# Editing a minibinder against a bacterial cytoplasmic protein

Target, a bacterial cytoplasmic protein or one domain of it: MSEDVYQNRFRSAHQCSSGHRKEVLSSSECGCFYCISIFVPAEIEEWVDEDKDGEGQTALCPKCGIDSVIASDSGYPITRDFLSGMHEVWFA

Starting binder, 88 residues: QKNKLSKKQFLEFIKEAYLFRKKIAKNAHLKKFRKLGIPVTEDSPEFKEFMKPIYLQVFNKTLRYMYKKGYISEKDVSPDEALNYVLQ

Structure prediction before any mutation:
Amino acid sequence: MSEDVYQNRFRSAHQCSSGHRKEVLSSSECGCFYCISIFVPAEIEEWVDEDKDGEGQTALCPKCGIDSVIASDSGYPITRDFLSGMHEVWFA
Amino acid sequence: QKNKLSKKQFLEFIKEAYLFRKKIAKNAHLKKFRKLGIPVTEDSPEFKEFMKPIYLQVFNKTLRYMYKKGYISEKDVSPDEALNYVLQ
């Protein structure tokens, strides 16, 4: 019972980990839920999921290279605890 | 049993989780090939064939995790039934 409620936030948050270039670039900080690093958008070097104009819409983590980045403007907390919870759902 | 999902809820969740993890594995391997100078795309037959066992591994790890968390039991949804569902 309790873990189902807890996990709903982690499931919803992963919807904010792709196609999110505008949100990422407008945010004050980002976090990777694969390697649990926290960084600013300026550290992002690579993007995937190109749109029709060839512009990548999904950020890759600058530390581990995985497309598992959420940004603070998503409204989800960019903290080690929250990123670790997402890691358990999506990568454990 | 505290975490147990209905069969429908479980199948929808494992499909969502599998497709997400599959995309991540795809992009990671395309990036590795690009760094090595190997000119494949996600549509290349050789890349698709290379990825088949990796995608199956992704599925099996996802399923094992969900059995471990108690979301479903193997007797309620077998691995074959879950795999068939995510592949449709």

The target site combined a hydrophobic patch (Phe33, Val89, Trp90, Phe91), bordered by Arg11, His14 and Glu88, with acidic loop residues (Glu46, Asp49, Asp67). The binder met it mainly through helix 1, which held every edited position except 65, on helix 2.

All structures and effects on binding were computed, not measured. Each round edited the parent, the best design up to that point.

## Round 1: Arg21Phe

Binder Arg21 hydrogen-bonded to the backbone of target Val89 and Trp90 and lay against Trp90 and Phe91. The Arg21Phe substitution was predicted to reduce affinity sharply. No reliable pose emerged; a rigid ring may fit poorly where a flexible, polar side chain had been.

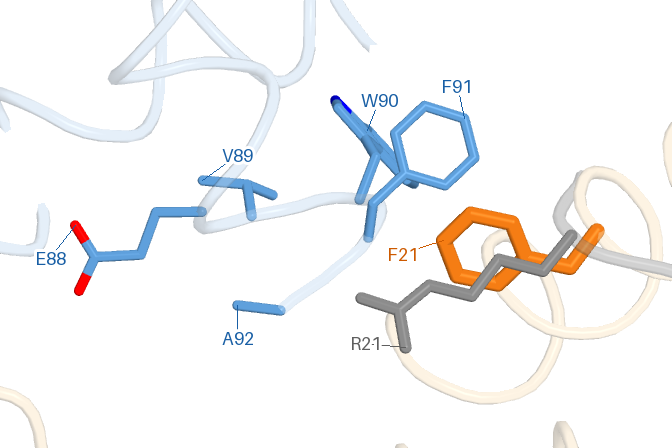
Arg21Phe overlaid on the parent's pose, with the old side chain gray, the new one orange, and target residues including Val89, Trp90 and Phe91 blue. Here and below, any dashes link polar atoms that lie close in one sampled model; the text follows the consensus of the predictions, so the two can differ.

## Round 2: Glu16Thr

Binder Glu16 formed a salt bridge with target Arg11 and touched His14 and Trp90. Modelling placed Glu16Thr below the parent. Its pose was uncertain, but short, neutral threonine presumably could not replace the charge pair.

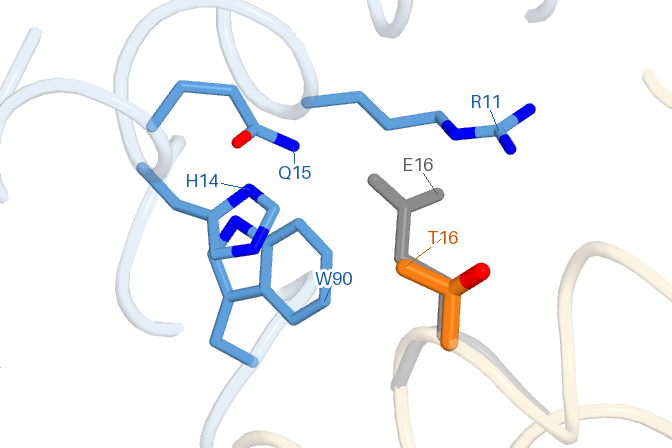
Glu16Thr overlaid on the parent's pose, near target Arg11, His14 and Trp90.

## Round 3: Phe20Leu

Binder Phe20 sat among target His14, Phe33, Trp90 and Phe91. Leucine here weakened predicted affinity. The variant could not be placed reliably, perhaps because this aromatic cluster needs a broad, flat ring.

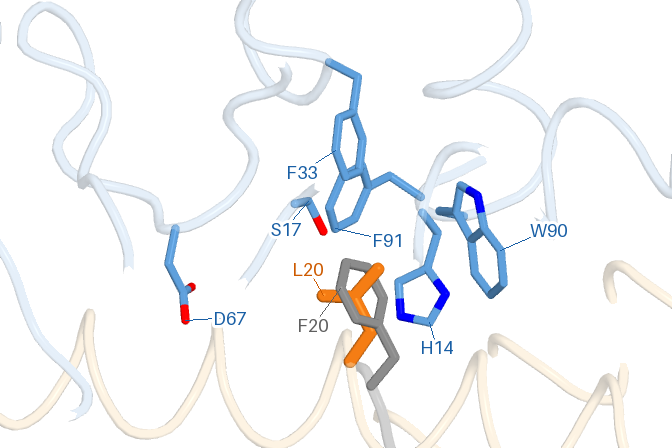
Phe20Leu with target His14, Phe33, Trp90 and Phe91.

## Round 4: Lys23Arg

Binder Lys23 made salt bridges to target Asp49 and Asp67. The computed effect of Lys23Arg was a large improvement, and the variant became the parent. Arginine kept only the Asp67 bridge but hydrogen-bonded to target Ser17 and Ser18 and to the backbone of Ser17 and Asp67. Its guanidinium group donates hydrogen bonds in several directions, which probably outweighed a new like-charge approach between binder Glu42 and target Asp49.

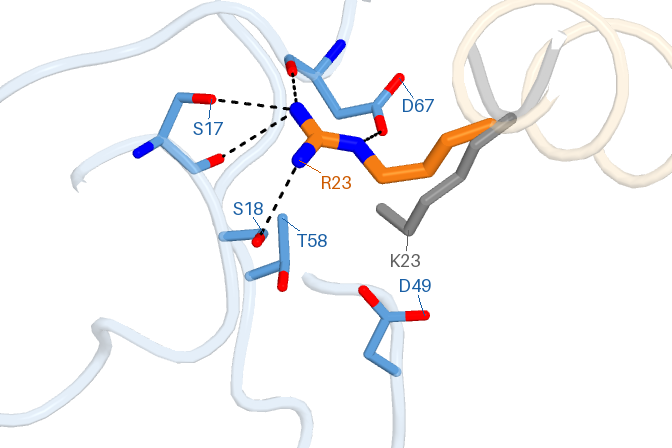
Lys23Arg with target Ser17, Ser18, Asp49 and Asp67.

## Round 5: Lys31Arg

Binder Lys31 paired with target Glu46. Lys31Arg was predicted to be a better binder and was carried forward. Arginine retained the salt bridge and also rested against target Glu46 and Gly65, so added contact surface likely helped.

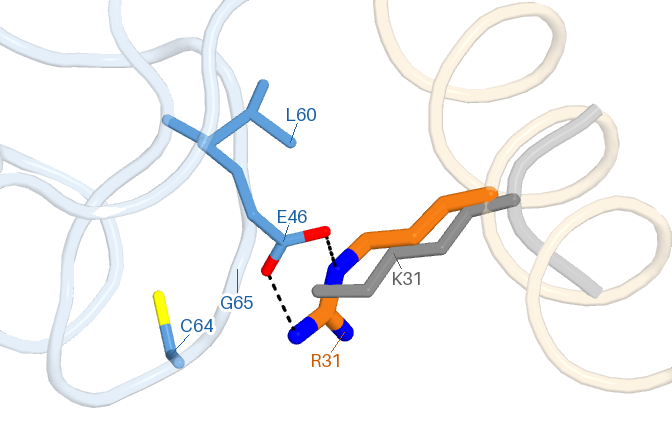
Lys31Arg with target Glu46 and Gly65.

## Round 6: Phe13Met/Glu16Asp/Phe20Asp

Binder Phe13 touched target Arg11 and Val89, while Glu16 bridged to Arg11 and Phe20 filled the aromatic cluster. These substitutions greatly reduced predicted affinity and left no dependable pose. Burying a charge at position 20 was a plausible cause, though not isolated.

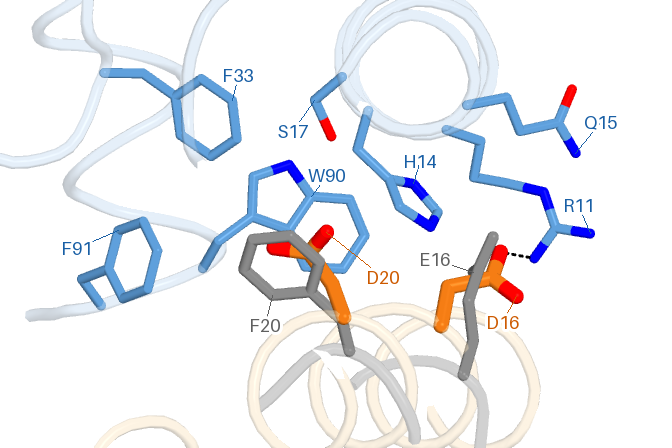
Phe20Asp and Glu16Asp with target Arg11, His14, Phe33 and Trp90.

## Round 7: Arg21Pro/Arg23Met/Ala28Lys

Binder Arg21 bonded to target backbone, Arg23 held target Ser17, Ser18 and Asp67, and Ala28 grazed target Ile66. The calculation put this variant far below the parent, with its pose unresolved. Proline may have disturbed the helix, and methionine cannot reproduce arginine's polar network.

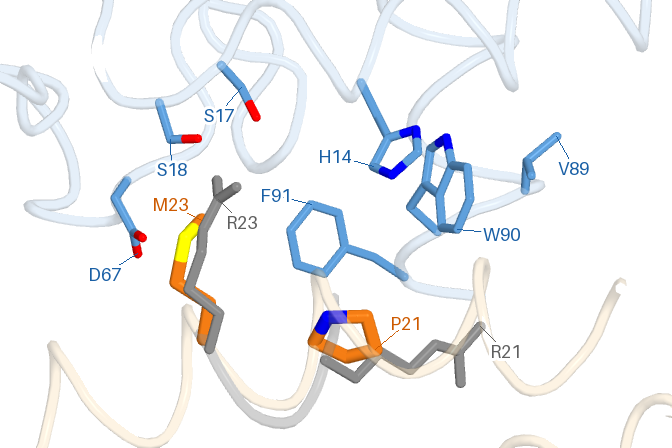
Arg21Pro and Arg23Met overlaid on the parent's pose, near target Ser17, Asp67 and Trp90.

## Round 8: Glu16Asn/Arg21Ile/Ile24Phe

Binder Glu16 and Arg21 engaged the target's Arg11 and backbone, respectively; Ile24 lay against target Ile66, Asp67 and Phe91. Together the edits severely weakened modelled affinity. Without a trustworthy pose, lost polar contacts and crowding at position 24 both remained possible causes.

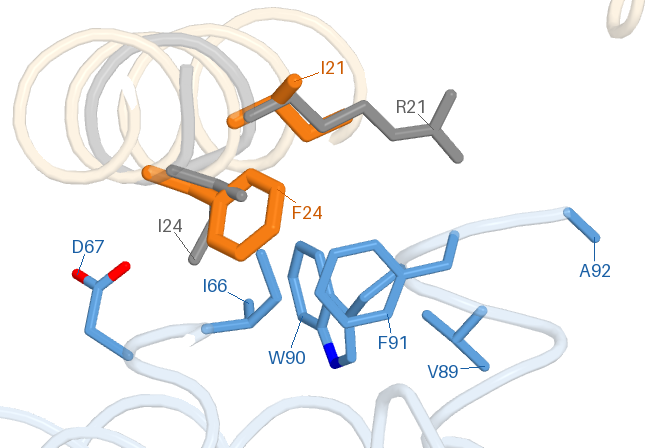
Ile24Phe and Arg21Ile overlaid on the parent's pose, near target Ile66, Trp90 and Phe91.

## Round 9: Arg23Thr

Binder Arg23 linked target Ser17, Ser18 and Asp67. With threonine, predicted engagement was greatly reduced and no clear pose remained. Threonine is uncharged and was probably too short to span those partners.

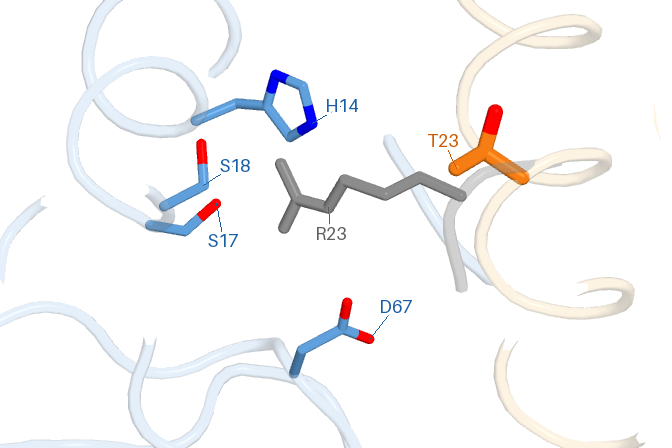
Arg23Thr with target Ser17, Ser18 and Asp67.

## Round 10: Glu16Ala/Phe20Asn/Arg34Lys

Binder Glu16 and Arg34 paired with target Arg11 and Glu46, respectively, and Phe20 occupied the aromatic cluster. The variant was modelled as a much worse binder, with uncertain placement. Removing both a salt bridge and the ring could explain this; the share due to Arg34Lys was unknown.

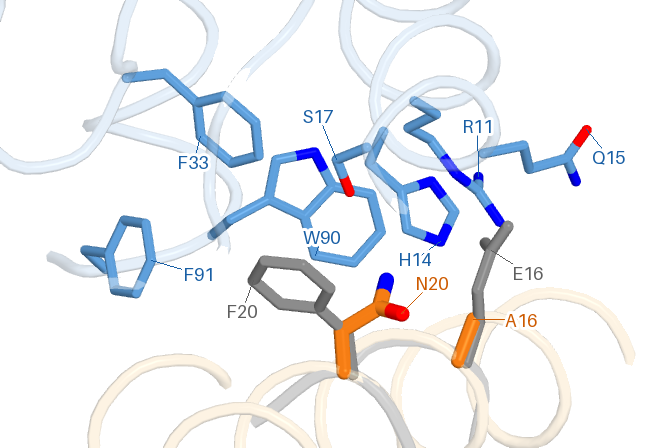
Phe20Asn and Glu16Ala overlaid on the parent's pose, near target Arg11, Phe33 and Trp90.

## Round 11: Glu16Val/Arg21Leu/Tyr65Phe

Binder Glu16 paired with target Arg11, Arg21 bonded to target backbone, and Tyr65 hydrogen-bonded to target Glu88 and touched Ala92. The substitutions were predicted to reduce affinity greatly. Val16 made no lasting contact, Leu21 met target Phe91, and Phe65 only brushed target Val89, which binder Phe13 no longer contacted. Hydrophobic replacements apparently could not compensate for the lost polar bonds.

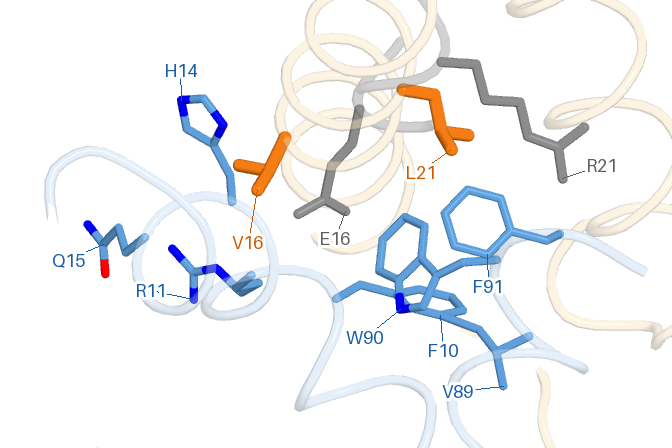
Glu16Val and Arg21Leu with target Arg11, Val89, Trp90 and Phe91.

## Round 12: Ile24Thr

Binder Ile24 contacted target Ile66, Asp67 and Phe91. Modelling placed Ile24Thr about level with the parent, which was retained. Threonine kept all three contacts, suggesting that a smaller branched side chain sufficed.

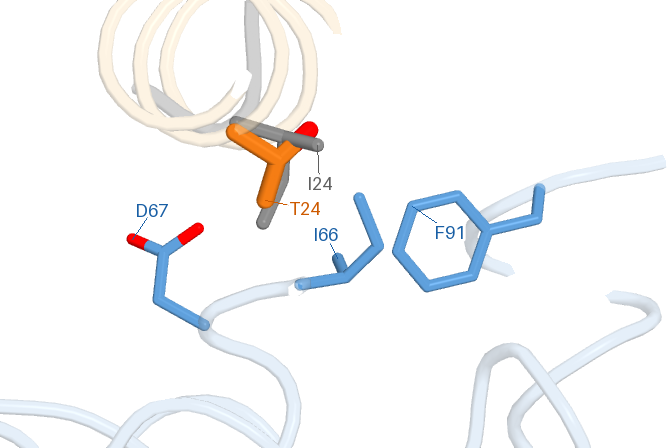
Ile24Thr with target Ile66, Asp67 and Phe91.

## Round 13: Ile24Val

The same isoleucine, beside target Ile66, Asp67 and Phe91, was shortened to valine. This left predicted affinity essentially as it was, and the parent stayed. Valine contacted only Phe91, so the other two contacts probably contributed little.

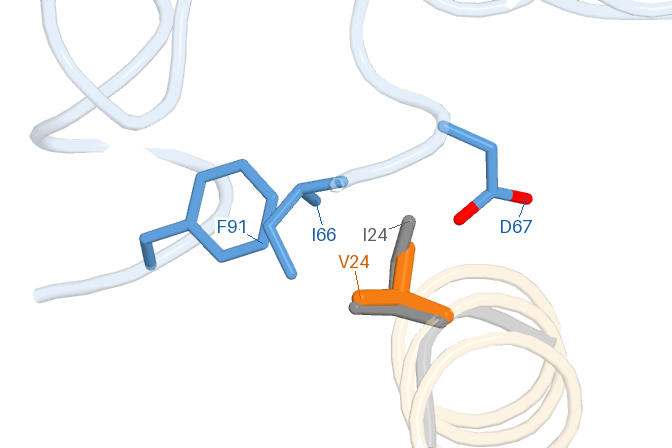
Ile24Val with target Ile66, Asp67 and Phe91.

## Round 14: Ala17Leu

Binder Ala17 rested on target Trp90. With leucine, computed engagement was comparable to the parent's, and the edit was not kept. Leu17 still touched Trp90, and binder Tyr71 gained contact with target Val5. There seemed to be room for bulk, without a clear reward.

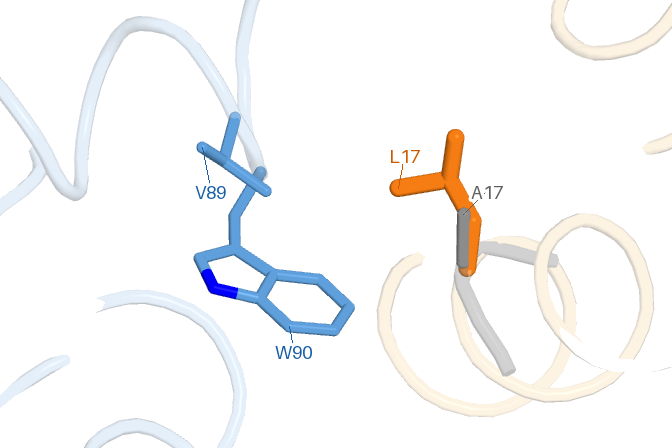
Ala17Leu with target Val89 and Trp90.

## Round 15: Asn27Tyr

Binder Asn27 lay against target Asp67 and hydrogen-bonded to it. Asn27Tyr was predicted to be a far worse binder. No convincing pose was found; tyrosine was likely too large to preserve that close bond.

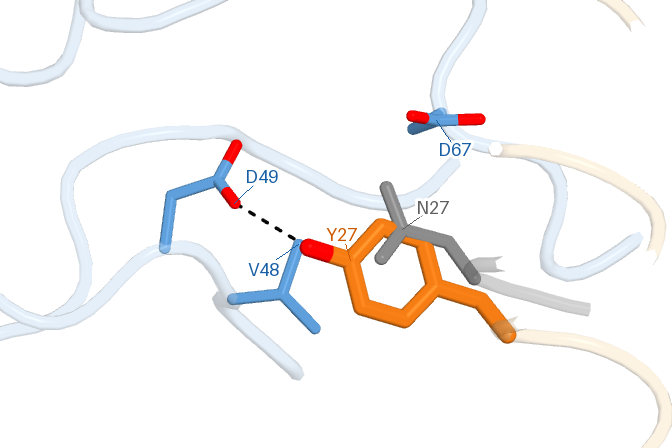
Asn27Tyr with target Val48, Asp49 and Asp67.

## Round 16: Arg23Lys/Asn27Ile/Arg31Lys

Binder Arg23 and Asn27 shared target Asp67, while Arg31 paired with target Glu46. These substitutions sharply reduced predicted affinity and left the pose in doubt. Reversing two favorable edits while removing a hydrogen-bonding amide probably loosened the hold on the acidic loops.

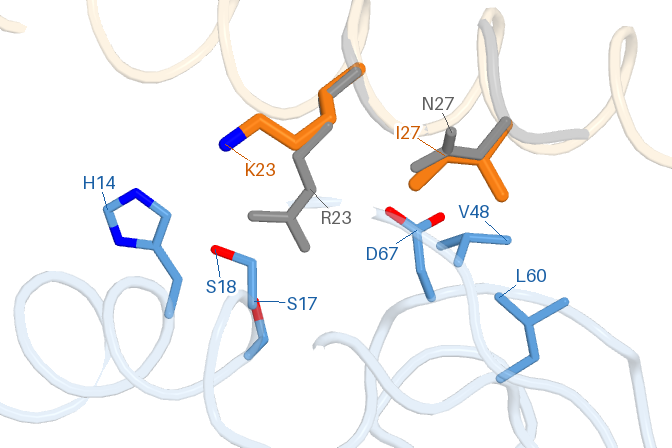
Arg23Lys and Asn27Ile overlaid on the parent's pose, near target Ser17, Ser18 and Asp67.

## Round 17: Ala17Ile/Ile24Thr/Tyr65Lys

Binder Ala17 touched target Trp90, Ile24 met target Ile66, Asp67 and Phe91, and Tyr65 engaged target Glu88 and Ala92. The calculation placed the combination above the parent, and all three edits were carried forward.

Ile17 and Thr24 kept their predecessors' partners, while Lys65 touched target Ala92 and hydrogen-bonded to the Phe91 backbone. Binder Lys69 gained a bond to the Ala92 backbone, and Arg21 traded its Trp90 backbone bond for contact with Phe91. Lysine may suit the target's acidic C-terminal end, but no single edit could be credited, and Ile24Thr alone had been neutral.

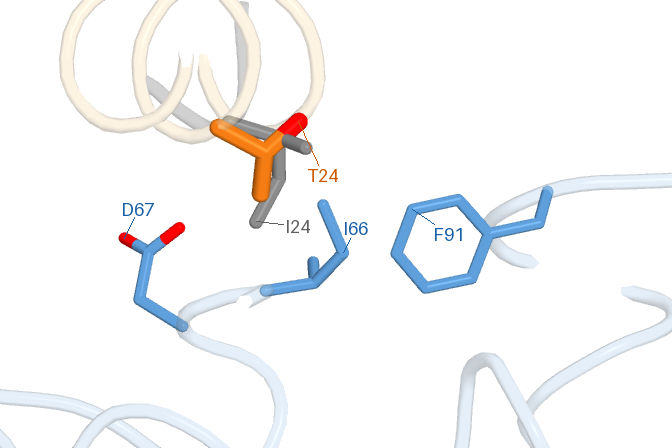
Ile24Thr with target Ile66, Asp67 and Phe91.

## Round 18: Phe20Asp/Arg31Ser/Lys65Glu

Binder Phe20, Arg31 and Lys65 contacted the target's aromatic cluster, Glu46 and C-terminal end, respectively. The edits greatly weakened predicted affinity. No pose was reliable, but ring loss and a more negative charge facing an acidic site were plausible causes.

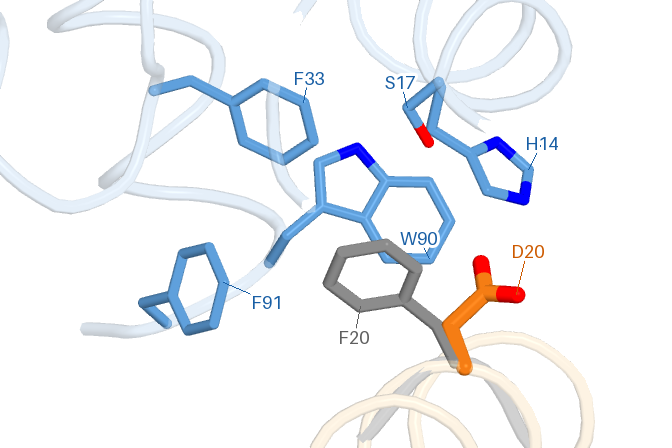
Phe20Asp overlaid on the parent's pose, near target Phe33, Trp90 and Phe91.

## Round 19: Glu16Asn/Phe20Pro/Thr24Asp

Binder Glu16 bridged to target Arg11, Phe20 filled the cluster, and Thr24 touched target Ile66, Asp67 and Phe91. Modelled engagement fell far below the parent's, with no settled pose. Besides the lost bridge and ring, proline may have distorted helix 1, and Asp24 may have repelled target Asp67.

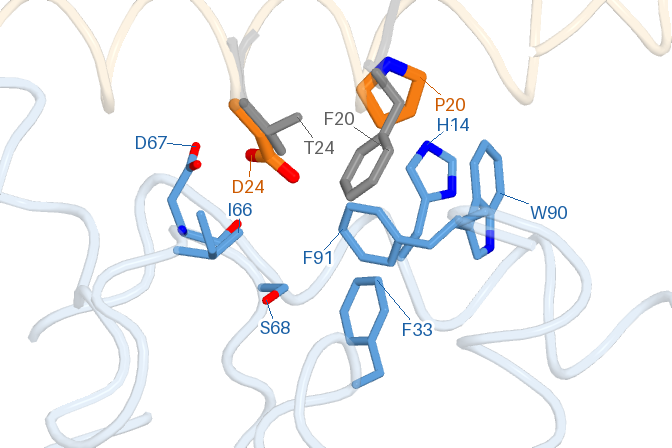
Phe20Pro and Thr24Asp overlaid on the parent's pose, near target Phe33, Asp67 and Phe91.

## The final design and what the target favors

The best design came from round 17, carried Ala17Ile/Lys23Arg/Ile24Thr/Lys31Arg/Tyr65Lys, and ranked far above the start, with a confidently predicted interface.

Final sequence: QKNKLSKKQFLEFIKEIYLFRKRTAKNAHLRKFRKLGIPVTEDSPEFKEFMKPIYLQVFNKTLRKMYKKGYISEKDVSPDEALNYVLQ

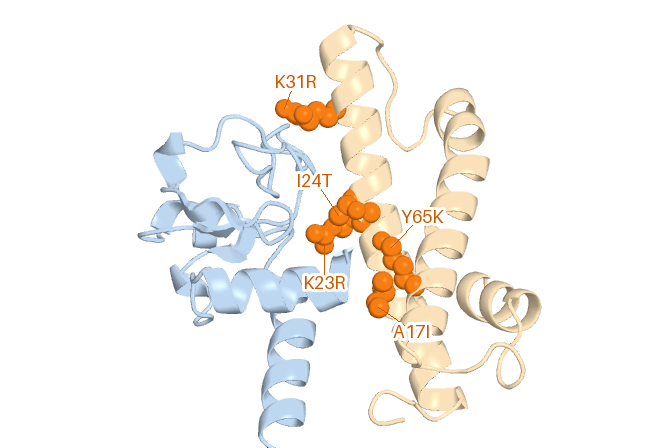
The final complex, with the target pale blue, the binder pale orange, and side chains that differ from the start as orange spheres.

The predictions favored a binder helix with an aromatic anchor flanked by polar contacts. Phe20 suited the target's aromatic cluster, with Glu16 facing target Arg11 and Arg21 lying against target Phe91. Arginine outperformed lysine at position 23, where it joined target Ser17, Ser18 and Asp67, and at 31, opposite target Glu46. Compact Asn27 gave Asp67 another partner.

Binder Phe13, Arg34 and Lys69 also made contacts but were never tested alone. Position 17 tolerated larger aliphatic residues, 24 accepted small branched ones, and Lys65 was favored only as part of a combination. The predictions argued against aromatic rings at 21 or 27, short neutral residues at 16 or 23, and losing the ring at 20. Less directly, combined edits argued against prolines in helix 1 and new acidic residues facing the target's aromatic or acidic patches.